The target is a hydrolase from Streptomycetaceae.

Target sequence: MLWVPGPLRKDGSRKKPRVALVHRPKYDDWSLPKGKLDPGEGWREAALREVLEETGMHCVLGEELPTQHYRVQGRPKEVRYWAAVPTGGTFRPNREVDRLEWLPPRRAEERLTHPRDRVLIDALLELLLAERRGAHRSGGSRSSDR

Starting minibinder: MSLAYLFAELTFYPLFDLYGVLDDEEFLEKRLEYISKFGKFLNERYNIQEISSKDMKKAFKEFYKEEKKKEKQ

A model of the two together, with the target as the first chain:
Amino acid sequence: MLWVPGPLRKDGSRKKPRVALVHRPKYDDWSLPKGKLDPGEGWREAALREVLEETGMHCVLGEELPTQHYRVQGRPKEVRYWAAVPTGGTFRPNREVDRLEWLPPRRAEERLTHPRDRVLIDALLELLLAERRGAHRSGGSRSSDR
Amino acid sequence: MSLAYLFAELTFYPLFDLYGVLDDEEFLEKRLEYISKFGKFLNERYNIQEISSKDMKKAFKEFYKEEKKKEKQ
Repeated sequence: MLWVPGPLRKDGSRKKPRVALVHRPKYDDWSLPKGKLDPGEGWREAALREVLEETGMHCVLGEELPTQHYRVQGRPKEVRYWAAVPTGGTFRPNREVDRLEWLPPRRAEERLTHPRDRVLIDALLELLLAERRGAHRSGGSRSSDR
Repeated sequence: MSLAYLFAELTFYPLFDLYGVLDDEEFLEKRLEYISKFGKFLNERYNIQEISSKDMKKAFKEFYKEEKKKEKQ
């Protein structure tokens, strides 16, 4: 899940973060970037590759979001998500994704076609609150490098 | 603090200093442009997925100085 900090208001407070949703014309749906592992690929490498392929953006990964478990045509699926921040690149419409929109959390939840994806928006908000509290409390860094 | 969160925070406040308060569309445009410049700067010098928080902060200070120098042209 790609996100960026929200803009400042005139009073100096920060608006909600923005998240990127992608539209797939084949399914006429709005979702978060996802895809399959390639042979020999780790989950983090797959996340970086799928974000680049679908959004045209490079990113840096943060913490993992809750793994999603569901069934497609009776088969169990496991989909892993990370919080990520874009570091470069440009979105261009492609065969799989024709639109990308940056949305605040409530709008993102409303736009998501699949109700199961909405929990990931809530999980991002909880994660960012925890990260902000950690950064605010200590002037020193806590080692959590990945 | 994750590297993603640190990257986002380091690149956030300089936009306010440079452009003041922007509307949502202008902010997003300038935000993505600015993070792309720093992301490129980092990728030329480090592995961005594995850089220490200390080195990222140091790299940002160097980047910021270089960007201010370019804007005088």

All structures and binding effects here are predicted from modelled interfaces, not measured.

The first mutant is Phe12Ala/Gln49Asn. In the starting design, our initial reference, Phe12 on helix 1 rests against target Pro5, Leu8 and Arg14. Loop residue Gln49 touches target Leu48 and Val60 and hydrogen-bonds to the backbone of Cys59 and Leu61. The mutant is predicted to be a far weaker binder. Ala12 reaches only target Pro5 and Asn49 just grazes Val60, so the shorter side chains probably cannot span the same gaps.

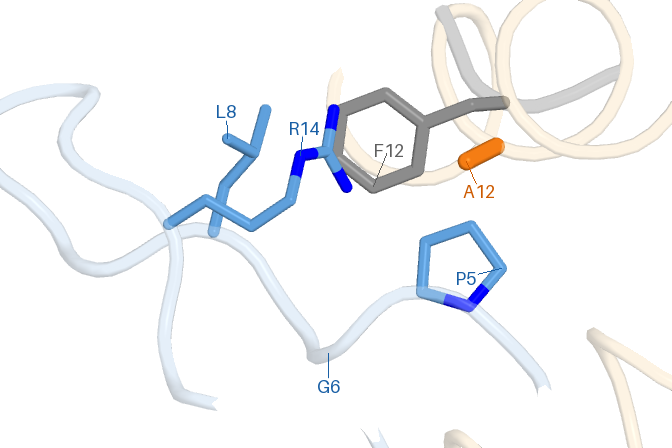
Phe12Ala near target Pro5, Leu8 and Arg14, with the old side chain gray, the new one orange and target residues blue. These views use one predicted model apiece and draw its polar contacts as dashes; a bond that most other predictions lack is treated as absent in the text.

Next, Phe12Ala is tried alone, removing the same ring while keeping Gln49. This binder is computed to bind more weakly than the reference. Target Leu8 and Arg14 again lose their partner at this position. The drop is smaller than before, which suggests that Gln49Asn carries its own cost.

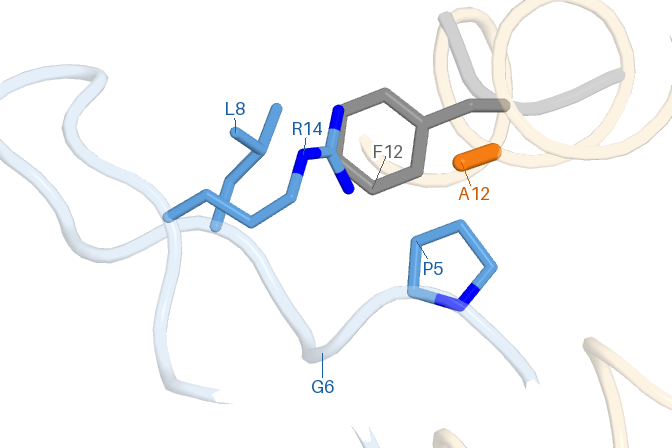
Phe12Ala with target Pro5, Gly6, Leu8 and Arg14.

Ala8Gly removes a helix 1 methyl group nestled among target Trp3, Pro5 and Val85. With this substitution, the binder is expected to bind far worse. Gly8 hardly reaches target Pro5 and Val85, likely leaving a cavity, and glycine may also destabilize the helix.

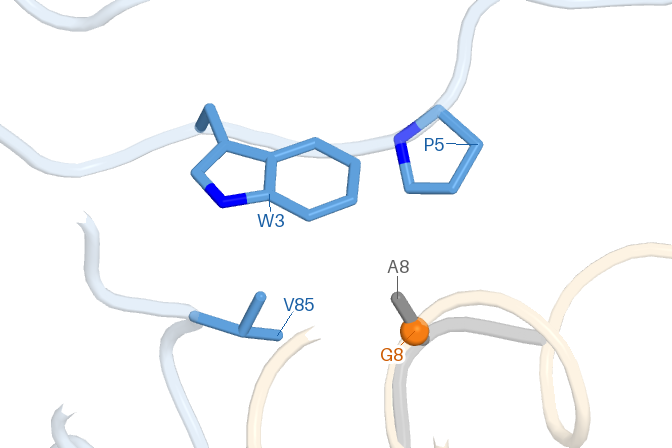
Ala8Gly with target Trp3, Pro5 and Val85.

Tyr13Leu/Phe16Ile changes a helix 1 tyrosine that hydrogen-bonds to target Arg14 and a phenylalanine lying against target Leu8. It leaves the predicted hold looser than the reference's. Ile16 still meets target Leu8, but Leu13 has no lasting contact, and binder Val21 leaves target Lys10. The lost hydrogen bond may contribute, though neither substitution is isolated.

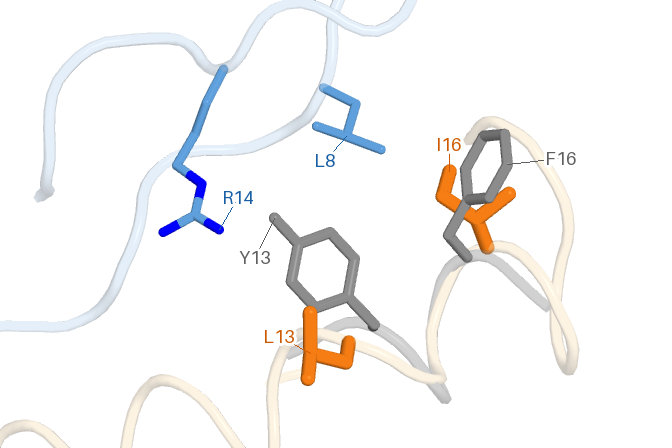
Tyr13Leu/Phe16Ile with target Leu8 and Arg14.

Ala8Leu/Phe12Leu alters both helix 1 residues that touch target Pro5. The modelled complex appears far less stable than the reference. The binder cannot be placed reliably, so there are no new contacts to read. Leucine may be too large for Ala8's niche, but Phe12Leu could share the blame.

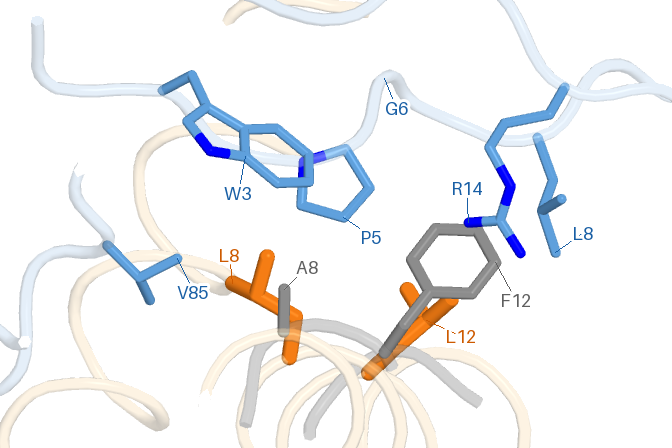
Ala8Leu/Phe12Leu with target Trp3, Pro5, Leu8, Arg14 and Val85.

Ser2His replaces a serine in the N-terminal loop that touches target Gly62 and hydrogen-bonds to Glu131 through its backbone and side chain. The prediction is a weaker binder than the reference. His2 only brushes target Glu131, while binder Met1 and Tyr5 lose target Ala135 and Leu128, respectively. The small hydroxyl side chain probably helps pin this end down.

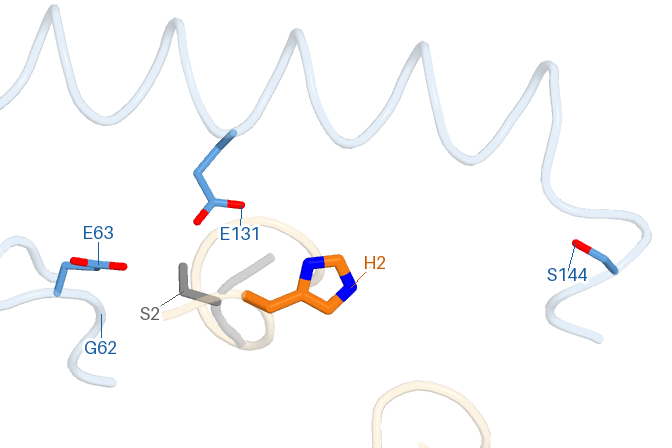
Ser2His with target Gly62, Glu63 and Glu131.

Leu28Thr changes a helix 2 residue leaning on target Trp102. This mutant is predicted to bind more weakly than the reference. Thr28 still touches the tryptophan, although binder Val21 loses target Lys10. The contacts say little about why, but threonine is smaller, more polar and less comfortable in a helix.

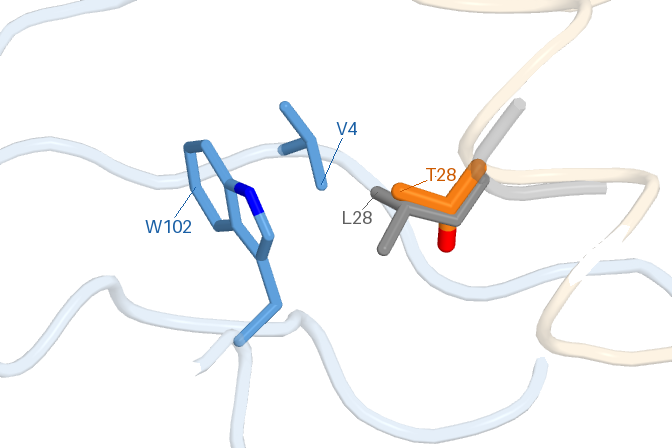
Leu28Thr with target Val4 and Trp102.

Glu9Leu/Ser53Asp replaces a helix 1 glutamate salt-bridged to target Arg14 and a helix 3 serine with no consistent target contact. If both changes are made, the binder is expected to bind far worse. No trustworthy binding mode emerges. Losing the charge pair is the obvious suspect, but an effect of Asp53 cannot be excluded.

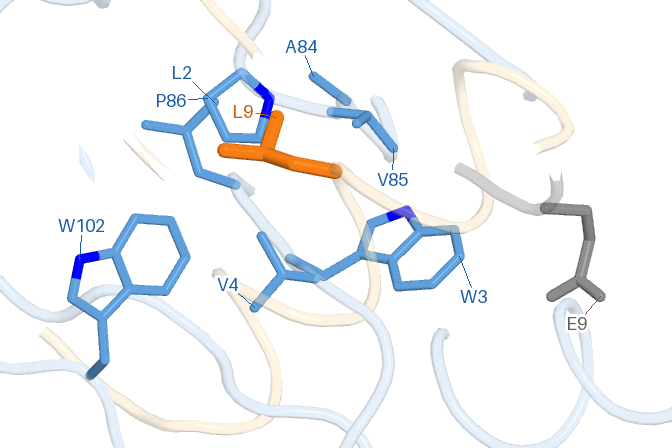
Glu9Leu, with the mutant superimposed on the reference pose, shown with target Trp3, Val4, Val85 and Trp102.

Phe12Glu/Phe27Gln swaps out the helix 1 ring beside target Pro5, Leu8 and Arg14, plus a helix 2 ring covering target Gly6 and Pro7. The computed hold stays about as it was, and the reference is kept. Glu12 forms a salt bridge with target Arg14, while Gln27 touches target Pro7 and hydrogen-bonds to the Leu8 backbone. Binder Tyr19 also picks up target Leu8 and Lys10. These gains plausibly offset the lost aromatic packing.

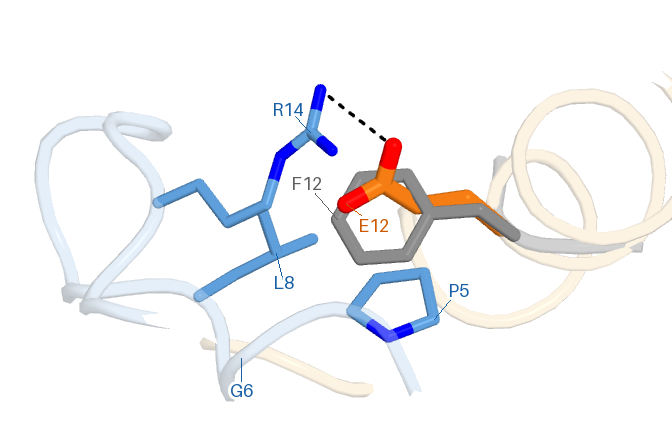
Phe12Glu with target Pro5, Gly6, Leu8 and Arg14.

Phe16Lys/Asp24Glu changes the ring against target Leu8 and a helix 2 aspartate paired with target Lys15 and Arg18. Carrying these, the modelled complex appears less stable than the reference. Both new residues keep those partners, so the cause is unclear. Elsewhere, binder Tyr19 gains contacts, while binder Phe7 and Val21 lose target Val60 and Lys10, respectively.

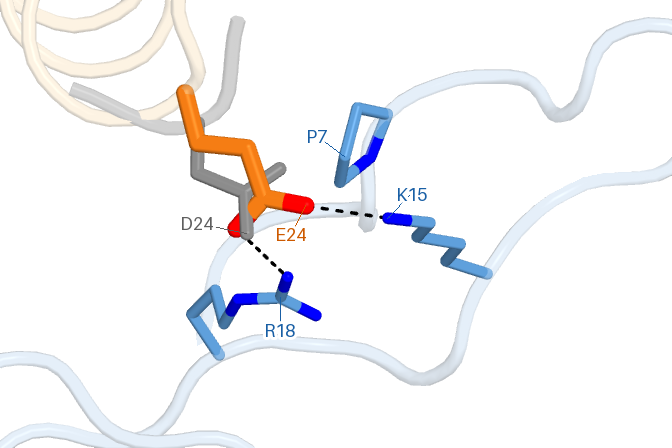
Asp24Glu with target Pro7, Lys15 and Arg18.

Leu32Tyr replaces the other helix 2 leucine resting on target Trp102. It is predicted to be a far weaker binder than the reference. Its placement is too uncertain to interpret, but a bulky, rigid phenol may not fit where leucine does.

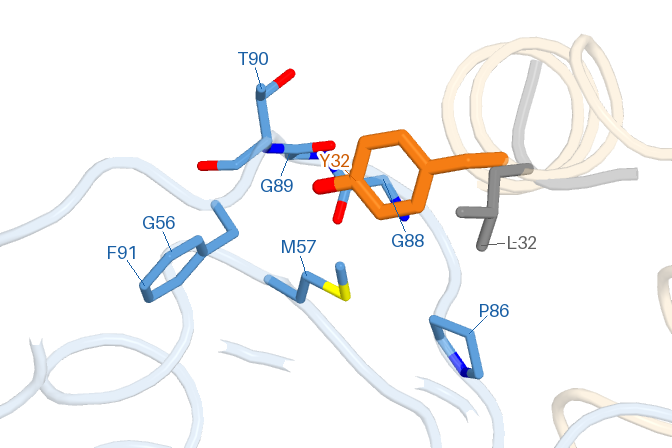
Leu32Tyr, with the mutant superimposed on the reference pose, shown with target Met57, Pro86, Gly88 and Phe91.

Gly39Gln/Gln49Trp changes a helix 2 glycine that skims target Thr87 and the glutamine bonded to the backbone of target Cys59 and Leu61. This binder is computed to bind far more weakly, again without a dependable pose. Tryptophan cannot reproduce the amide's hydrogen bonding, and either larger side chain might crowd the interface.

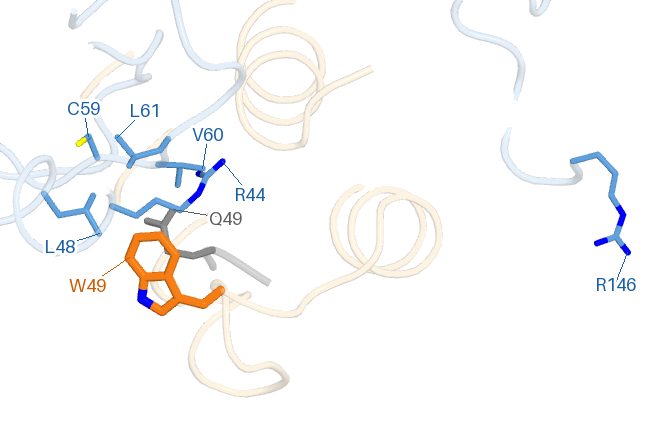
Gln49Trp with target Leu48, Cys59, Val60 and Leu61.

Phe27His/Arg31Leu alters helix 2, where Phe27 covers target Gly6 and Pro7 and Arg31 touches target Pro5. With these substitutions, the binder is expected to bind better, and it becomes the reference. His27 keeps the ring contacts and adds a hydrogen bond to the backbone of target Pro5, while Leu31 lies against target Val4 and Pro5. This nonpolar stretch with accessible backbone seems to suit a polar ring beside an aliphatic side chain, though the credit cannot be divided.

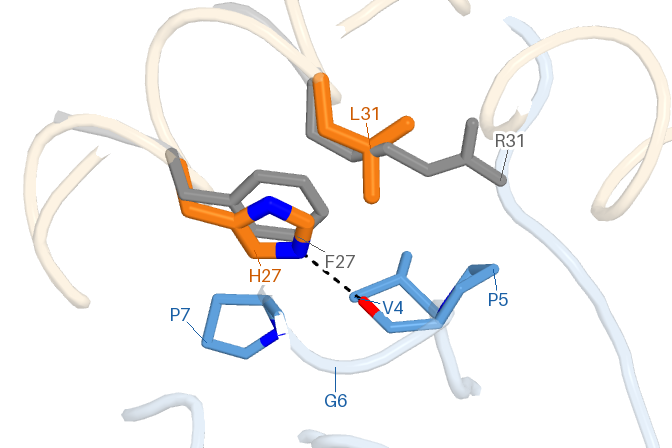
Phe27His/Arg31Leu with target Val4, Pro5, Gly6 and Pro7.

On that background, Ile35Asn replaces a helix 2 residue now touching target Pro86 and Thr87. It leaves the predicted hold tighter and is carried forward too. Asn35 hydrogen-bonds to the backbone of target Pro86, and binder Leu32 settles against the same proline. The gain could come from that bond, from shedding isoleucine's beta branch, or both.

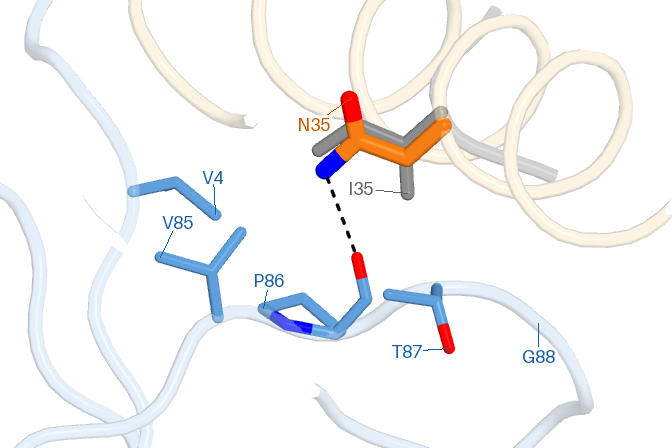
Ile35Asn with target Val85, Pro86 and Thr87.

Tyr13Arg/Asn35Leu replaces a tyrosine that now only grazes target Arg14, together with the asparagine bonded to target Pro86. The modelled complex appears about as stable as the reference, which stays unchanged. Arg13 finds no regular partner, Leu35 rests on target Val85, and binder Leu31 regains target Pro5. Nonpolar packing may compensate for the hydrogen bond, so asparagine does not look essential.

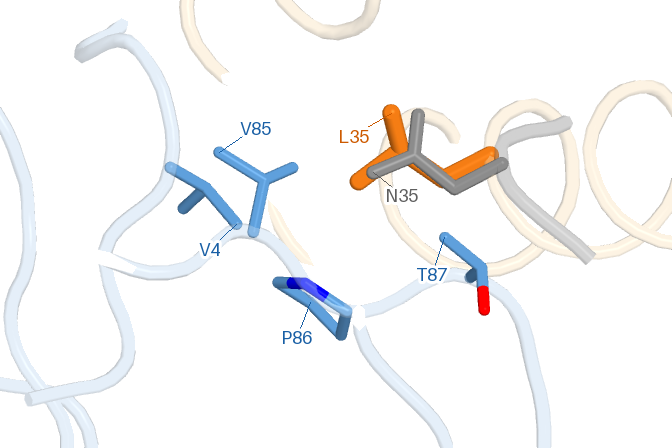
Asn35Leu with target Val4, Val85, Pro86 and Thr87.

Phe7Leu/Gly39His changes the helix 1 ring spanning target Val60, Val85 and Thr87, and the glycine beside that threonine. The prediction is a far weaker binder than the reference. Leu7 scarcely reaches the patch, while His39 presses on target Thr87. Binder Ile48 loses that threonine, and Gln49 loses target Leu48 and its bond to Cys59. Underfilling at position 7 and crowding at 39 are both plausible.

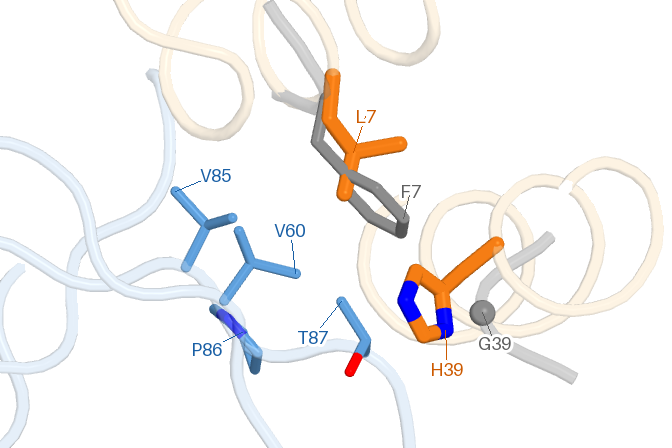
Phe7Leu/Gly39His with target Val60, Val85, Pro86 and Thr87.

The best design overall is Phe27His/Arg31Leu/Ile35Asn, with a confidently modelled interface and far better predicted binding than the start.

Final sequence: MSLAYLFAELTFYPLFDLYGVLDDEEHLEKLLEYNSKFGKFLNERYNIQEISSKDMKKAFKEFYKEEKKKEKQ

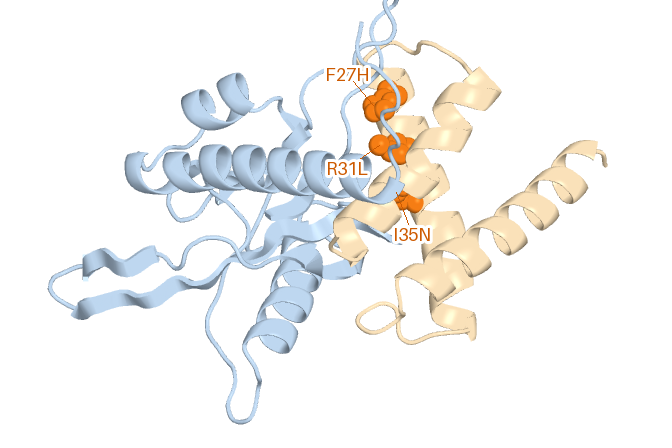
The whole final complex, with the target pale blue, the binder pale orange and the Phe27His/Arg31Leu/Ile35Asn side chains as orange spheres.

Against this target, the predictions favor a closely fitted nonpolar core: binder Phe7 over target Val60 and Val85, a small Ala8 against target Trp3 and Pro5, and leucines at 28 and 32 on target Trp102. Binder position 12 does well with phenylalanine, though glutamate paired with target Arg14 is tolerated alongside Gln27.

Around that core, they favor keeping binder Glu9 and Asp24 opposite target Arg14, Lys15 and Arg18, Ser2 at target Glu131, and Gln49 on the backbone of target Cys59 and Leu61. On helix 2, they prefer His27 together with Leu31, and asparagine, or perhaps leucine, at 35. Avoid glycine at binder position 8, alanine at 12, histidine at 2, threonine at 28 and tyrosine at 32. Be wary of shortening Gln49 or adding bulk at 8, 39 or 49, although that evidence comes only from paired substitutions.